# A three-helix minibinder against a Longin domain protein

The starting design is an 87-residue minibinder with three helices, modelled against a FUZ/MON1/HPS1 first Longin domain-containing protein from a Bacteroidota bacterium.

Target sequence: MIKILEDLWIMKDSLVVFKKVSNEKINDQLFGGFMSAIESISRTLDKSGISNLQIGDKKFYFIKRENFMFIGNSIKIVKEKDILQELNLIANKFFSLYPIEKFENWNGDISLLTDFENYIKETLDPSFGKLKSSIW

Starting binder sequence: SDELRRELLRLLRKIKREFERLLRQVENSPDANSPENRRIIRILKEMIRAVEEAMAELENDDTDPEAVIQELLDRLGAIFFQENANQ

Modelled complex:
């Protein structure tokens, strides 16, 4: 079994609306502000777009769809192509469960997104090998 | 060049304002003095200082904008993840 993702965040604008992470002590608002700033800086430097960033010993990958950002990190041996494909699959499933029209008058209530954790756990759980490891 | 430098300065000014807004939100909360919020306040203050110093370097025409920004990204990462190294 090959691990694809260690952690996953989904953000709308700068608000973390879903996370499945090993480090629960990271503050969501701080993370949202930090990652939005990093992505904006990276995009200004490389107008073709940047899909990853190395920070310390961790590498973060992200895609942007509809005003959402899907962010993951991985173990070092996983190829970027595989990680970006996994993030795109997650994004596809996310919008199949929560069509973009659902967010047109959305008040920010993330409790409407609770079913997504079950999907991640049951369908994409091999992608979260670190999460399985941290259970034991 | 000068266009990239101006673009980056505008962007960094916006980022600084966002970090300052978050800082004020935490400082004005009822729990501002909790250990967790004191840590968040420290991290935000350090990130704001890092952005301010990068802006000052960008205003110097002798600096390389890409090098200044790469150093800023490294500092922001060190501040954010080193302070969360416990998990």
């Amino acid at each position: 079994m090959i691990k694809i993702l260690e952690d996953l965040w989904i953000m709308k604008d700068s608000l973390v609306v879903f996370k499945k992470v090993s480090n629960e002590k990271i503050n969501d608002q701080l993370f949202g502000g930090f990652m939005s700033a990093i992505e904006s800086i990276s995009r200004t430097l490389d107008k073709s777009g940047i899909s990853n960033l190395q920070i310390g010993d961790k590498k973060f990958y992200f895609i942007k769809r509809e005003n959402f950002m899907f962010i993951g990190n991985s173990i070092k041996i996983v190829k970027e192509k595989d990680i970006l494909q996994e993030l795109n699959l997650i994004a596809n499933k996310f919008f199949s469960l929560y069509p973009i029209e659902k967010f047109e008058n959305w008040n920010g209530d993330i409790s409407l997104l609770t079913d997504f954790e079950n999907y991640i756990k049951e369908t994409l759980d091999p992608s979260f090998g670190k999460l399985k490891s941290s259970i034991w | 060049s000068d266009e990239l430098r101006r673009e980056l300065l505008r962007l960094l000014r916006k980022i600084k304002r966002e970090f300052e807004r978050l800082l004020r939100q935490v400082e004005n909360s009822p729990d501002a003095n909790s250990p967790e919020n004191r840590r968040i306040i420290r991290i935000l203050k350090e990130m704001i200082r890092a952005v301010e110093e990068a802006m000052a370097e960008l205003e110097n025409d002798d600096t390389d904008p890409e090098a200044v920004i790469q150093e800023l990204l490294d500092r922001l990462g060190a501040i954010f993840f080193q302070e969360n190294a416990n998990q």

The binder lies along a largely hydrophobic helical stretch of the target. From helix 1, binder E7, L8, L11, L12 and I15 cover target A37, S40, I41, T44 and L45. From helix 2, I40, I43 and L44 meet target N27 and L30. Helix 3 sets L73 against target I38 and I41 and gathers L76, F80 and F81 around target F34, with F81 also reaching the strand residues I55 and F60.

All structures and effects here come from computer prediction, and none has been measured in a laboratory. Each mutant is built from and compared with the best design so far, called the reference. Replacements are always in the binder.

## Around the target's G33 and the nearby loop

The first mutant, F19V, ranks far worse than the starting design. In helix 1, F19 only grazes target G33, F34 and A37, yet with valine the binder can no longer be placed reliably. A flat ring may suit the shallow surface over a glycine, whereas valine is short and less comfortable in a helix.

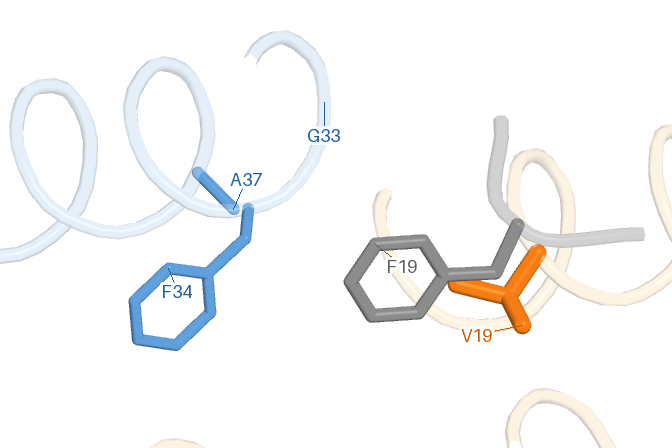
F19V near target G33, F34 and A37, with the old side chain in gray, the new one in orange and target residues in blue. Only one of the repeated predictions is pictured each time, with dashes for its possible hydrogen bonds; only those that persist from model to model count as bonds in the text.

L73I+N84Y has a positive predicted effect and becomes the reference. In helix 3, isoleucine 73 keeps the leucine's contacts with target I38 and I41. N84 merely brushes the target loop, while Y84 rests against I26 and hydrogen-bonds through its own backbone to N23. Binder M47 also gains contact with target F34. The tyrosine is the more visible change, but neither replacement is tested alone.

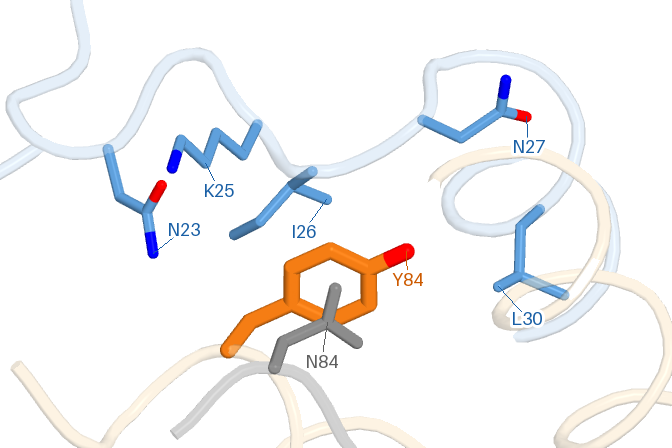
N84Y beside target N23, K25, I26, N27 and L30.

E36Q leaves the ranking essentially unchanged and is not kept. The helix 2 glutamate skims target K25 and N27, and the glutamine has no lasting partner. Any attraction between the acid and the lysine seems to count for little.

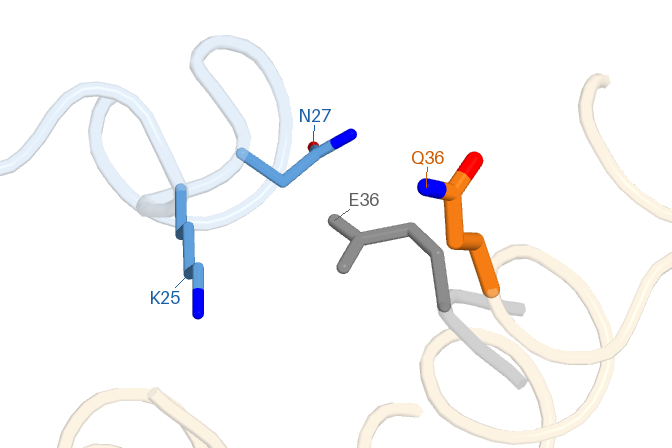
E36Q with target loop residues K25 and N27.

## Along the target's helical face and its borders

I69F+F81L is computed to be unfavorable. In helix 3, F69 adds target I41 to the existing L45 contact, while L81 keeps target I55 and adds G56. Binder M47 reaches target L30, but Y84 loses its bond to N23. Added contacts need not mean a better fit, though the cost cannot be assigned to either replacement.

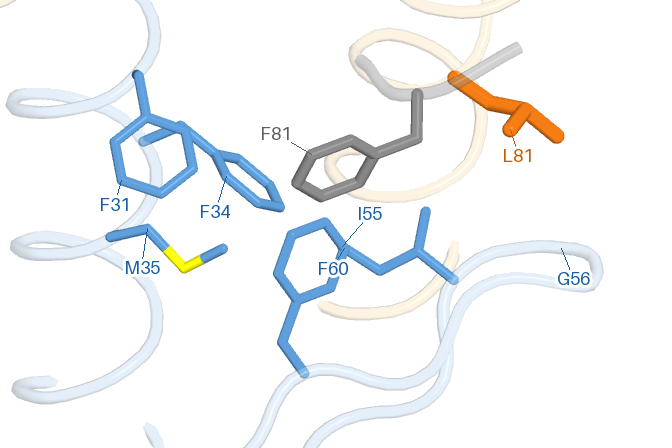
F81L among target F31, F34, M35, I55, G56 and F60.

With E7N+R39P, the predicted effect is neutral and the reference stays. E7 in helix 1 lightly touches target T44, as R39 in helix 2 does target K25, and neither new residue holds a contact. Proline usually disrupts a helix, so its tolerance here is surprising and should not be generalized.

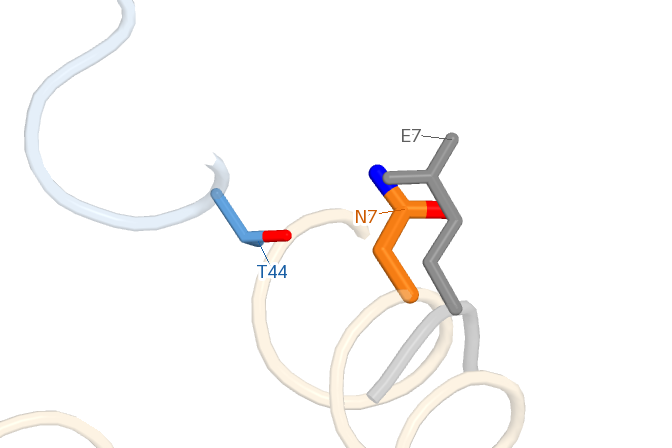
E7N next to target T44.

L76Y+F80Y is predicted to destabilize the complex. In helix 3, Y76 keeps target F34 and adds I38, while Y80 hydrogen-bonds to the backbone of target F31 but leaves I26. Target I41 also trades binder I73 for I69. The added bulk may shift the helix, and burying hydroxyl groups in this oily patch may cost more than the bond repays.

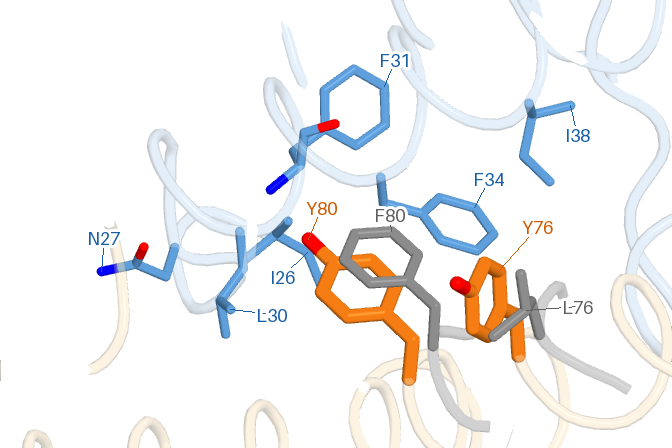
L76Y and F80Y facing target I26, N27, L30, F31, F34 and I38.

F19Y+F81D ranks level with the reference and is set aside. Y19 stays on target G33 and hydrogen-bonds to its backbone. D81 still touches target I55, now joined by binder F80, while M47 leaves target F34 and Y84 loses its bond to N23. Both replacements may be harmless, or a gain from one may hide a loss from the other.

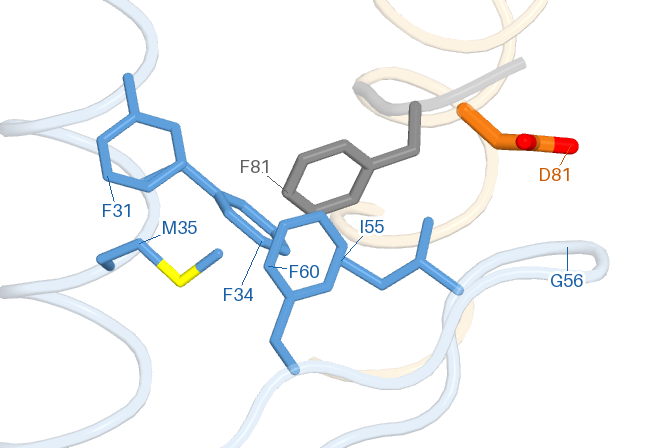
F81D with target F31, F34, M35, I55, G56 and F60.

The predicted effect of I15L is strongly negative. I15 in helix 1 spans target A37 and I41, whereas leucine retains only A37, and binder M47 slips off target F34. Isoleucine and leucine have the same size but branch at different carbons, so this site appears to select for shape as well as hydrophobicity.

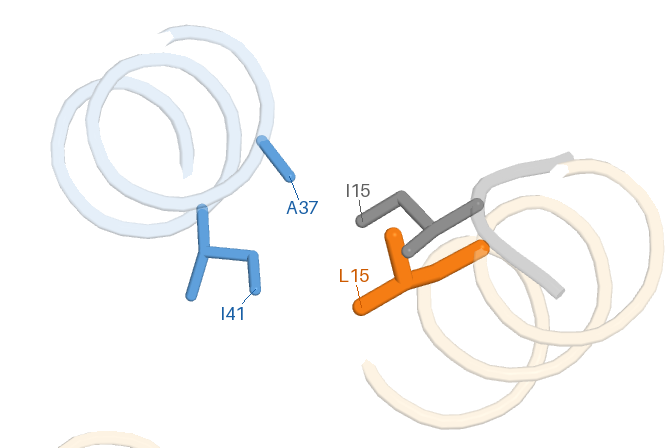
I15L against target A37 and I41.

R39D+I40Q makes no appreciable difference to the ranking and is not retained. In helix 2, D39 gives up a glancing contact with target K25, and Q40 lies against L30 as well as N27. Binder F19 gains target A37 while M47 loses F34. Tolerance of both a charge reversal and a new polar group suggests a rim exposed to water.

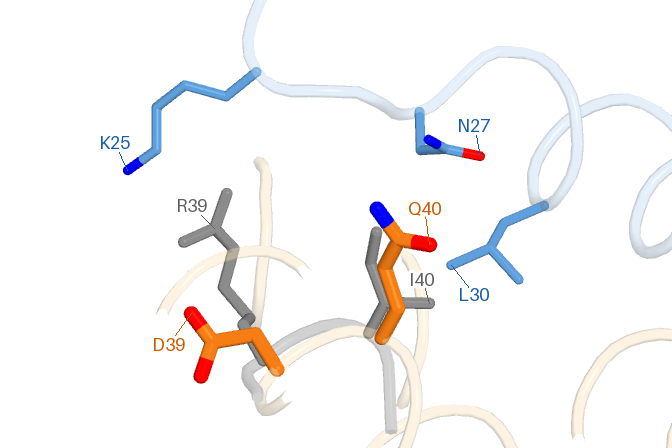
R39D and I40Q near target K25, N27 and L30.

## The patch around target I41 and T44

I69Y is computed to be highly unfavorable. The tyrosine keeps target L45, adds I41 and hydrogen-bonds to S42, and binder F19 gains target A37. However, binder L8 loses target L45, and M47 loses F34. A ring at position 69 plausibly crowds helix 1 away from its place, a reading that also fits the earlier mutant containing I69F.

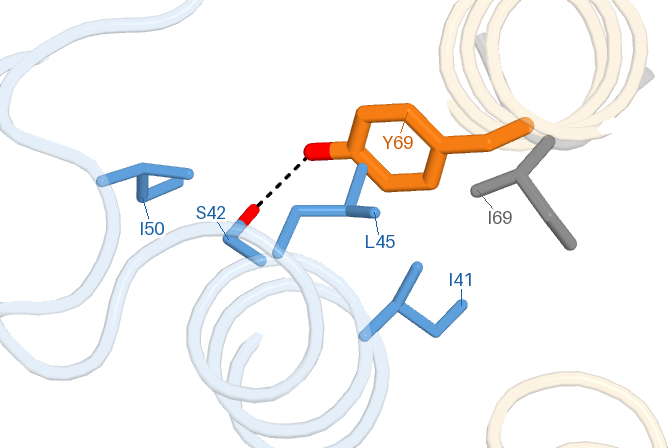
I69Y among target I41, S42, L45 and I50.

L11F ranks far below the reference. L11 in helix 1 sits against target S40 and I41, and with phenylalanine the prediction finds no dependable arrangement of the complex. There are no new contacts to interpret, but the ring is probably too large for the space.

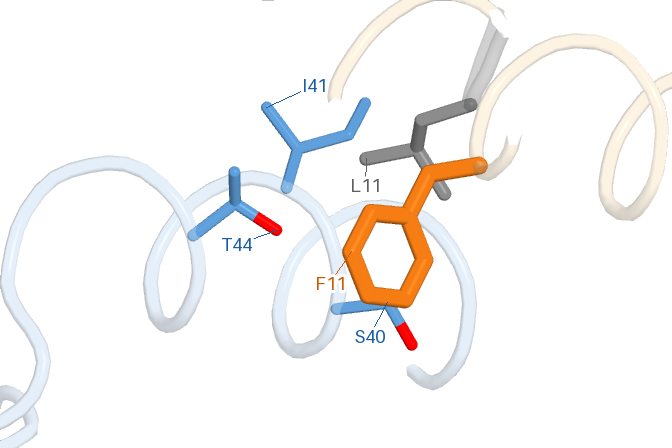
L11F beside target S40, I41 and T44.

For L4V, the predicted effect is negative. Near the start of helix 1, L4 just reaches target T44, while valine makes no consistent contact. Binder F19 gains target A37 and M47 loses F34, but the same shifts accompany the neutral R39D+I40Q. The contacts explain little, and valine's lower preference for helices may contribute.

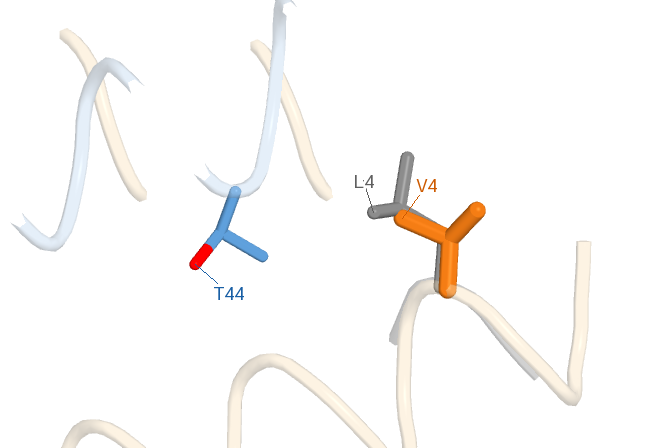
L4V near target T44.

L12M+L72Y is predicted to destabilize the complex greatly. In helix 1, methionine gives up L12's packing against target I41, while in helix 3, Y72 settles against that residue, which L72 only grazes. Binder M47 loses target F34, and Y84 its bond to N23. Lost leucine packing, crowding by tyrosine or both could be responsible.

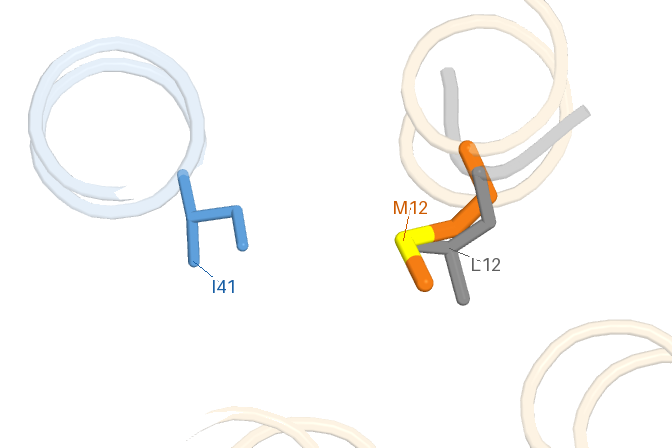
L12M with target I41.

## Where helices 1 and 2 meet the target

F19H is computed to be neutral, so phenylalanine stays. Histidine covers target G33 as F19 does, although binder Y84 loses its bond to target N23. Together with the tolerated tyrosine mutant and the heavy penalty for valine, this suggests that position 19 needs a flat ring more than a strongly hydrophobic group.

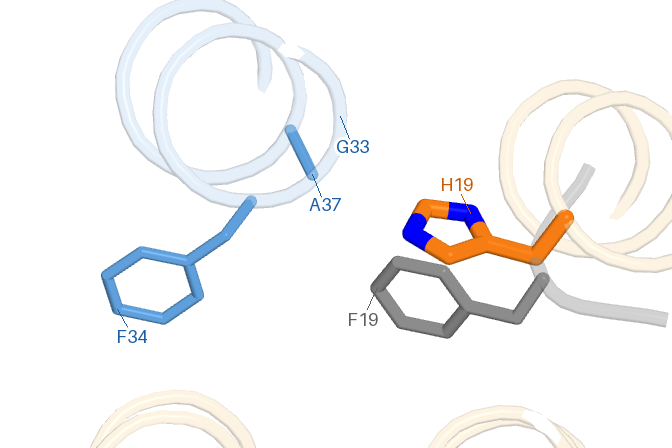
F19H over target G33, F34 and A37.

L11V is predicted to stabilize the complex and joins L73I+N84Y in the reference. Valine keeps target S40 and exchanges I41 for T44. Farther away, binder F80 gains target I55, and Y84 loses its bond to N23, which is evidently dispensable. Given the outcome of L11F, a smaller side chain here may let the helices sit together more comfortably.

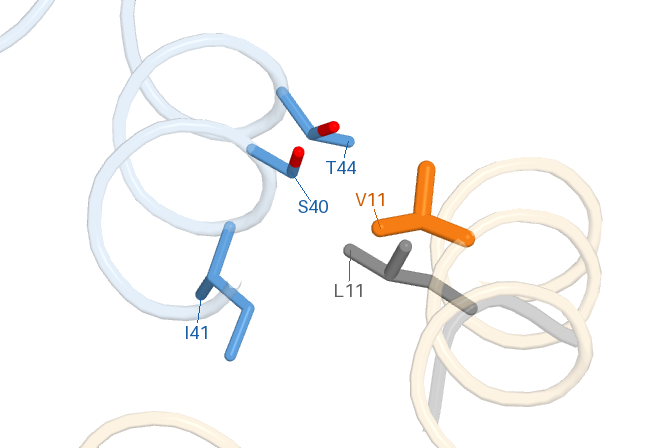
L11V facing target S40, I41 and T44.

I40V+A85L ranks about the same as this new reference and is not carried forward. V40 preserves contacts with target N27 and L30, and L85 in helix 3 reaches target K58 where alanine has no regular partner. Binder E36 gains a hydrogen bond to N27, and F81 trades target G56 for F34 and F60. Binder E7 and F80 lose target T44 and I55, respectively, so gains and losses may cancel.

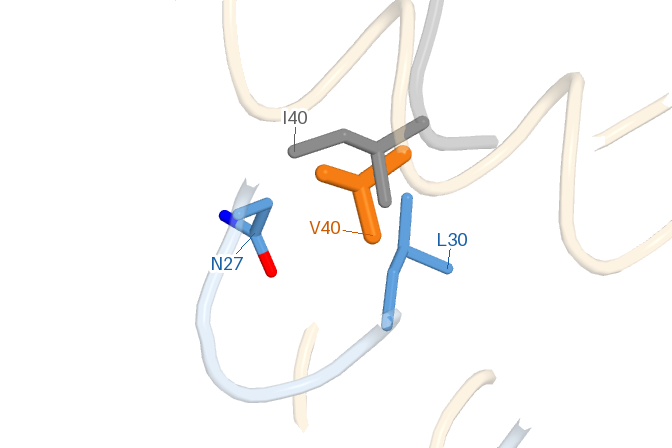
I40V beside target N27 and L30.

## Helix 3 against the target's strands and loops

Q70N+F81Y is computed to be favorable, and both replacements enter the reference. N70 lightly touches target L45, whereas Q70 has no stable contact. Y81 keeps the ring's packing on target I55 and G56 and adds a hydrogen bond to D57. Gaining a polar partner without sacrificing packing is a plausible explanation, although a contribution from N70 cannot be excluded.

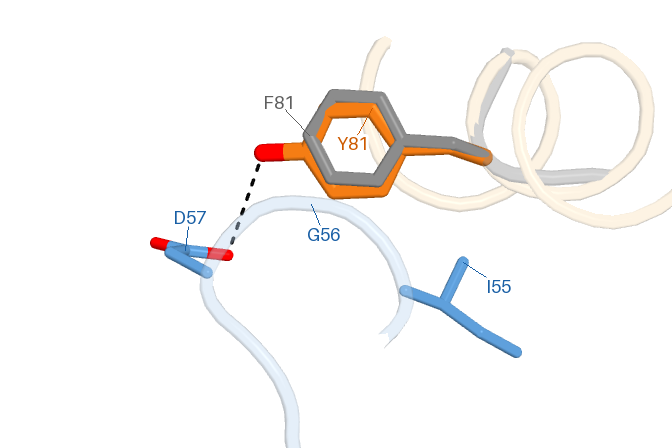
F81Y with target I55, G56 and D57.

F80L+Q87N ranks worse. F80 spans target L30, F31, F34 and I55, while leucine keeps only F34 of these and picks up I26. At the binder's tail, Q87 lies against target N23 and K25, but the shorter asparagine only skims K25. Binder M47 also loses target F34. Both replacements reduce packing, so either may account for the decline.

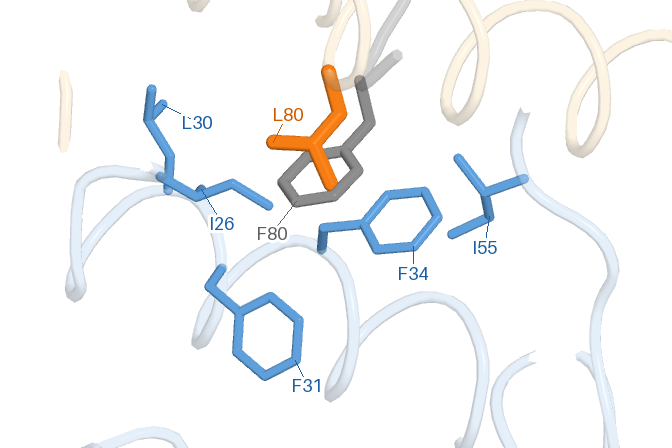
F80L among target I26, L30, F31, F34 and I55.

## The whole interface

The best design overall is L11V+Q70N+L73I+F81Y+N84Y. It ranks far better than the start, and its interface is predicted with confidence.

Final binder sequence: SDELRRELLRVLRKIKREFERLLRQVENSPDANSPENRRIIRILKEMIRAVEEAMAELENDDTDPEAVINELIDRLGAIFYQEYANQ

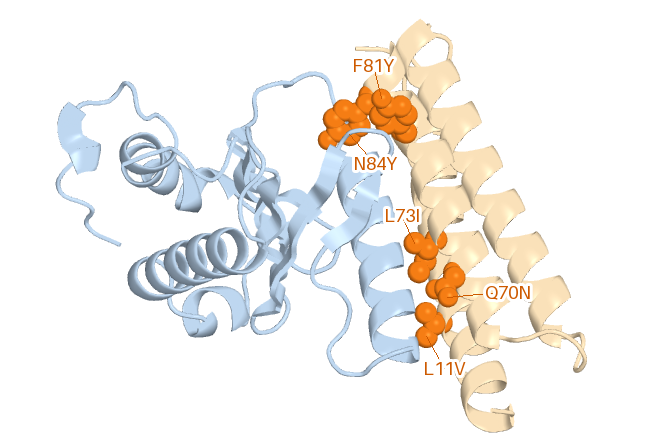
The final complex, with the target in pale blue, the binder in pale orange and side chains that differ from the start as orange spheres.

The predictions favor closely fitted aliphatic side chains along the target helix from A37 to L45, supplied by binder L8, V11, L12, I15, I69 and I73. Shape matters here: position 11 does best with the small valine, and position 15 strongly prefers isoleucine to leucine. Over target G33, binder position 19 appears to need a flat ring.

Around target L30 and F34, the favored design offers hydrophobic I43, L44, M47 and L76, together with the broad ring of F80. Toward the target's loops and strands it uses tyrosines, with Y81 covering I55 and G56 and bonding to D57, and Y84 lying on I26, K58 and F60. Support for these aromatic choices in helix 3 comes from paired replacements. Binder positions 7, 36, 39 and 40 tolerate change with no predicted gain.

The predictions argue against bulky rings near target I41, at binder positions 11 and 69 and possibly 72, and against valine at 4 or 19. They also disfavor tyrosines at 76 and 80 together, and shortening 80 and 87 together. A new hydrogen bond looks most promising where the surrounding hydrophobic packing stays intact.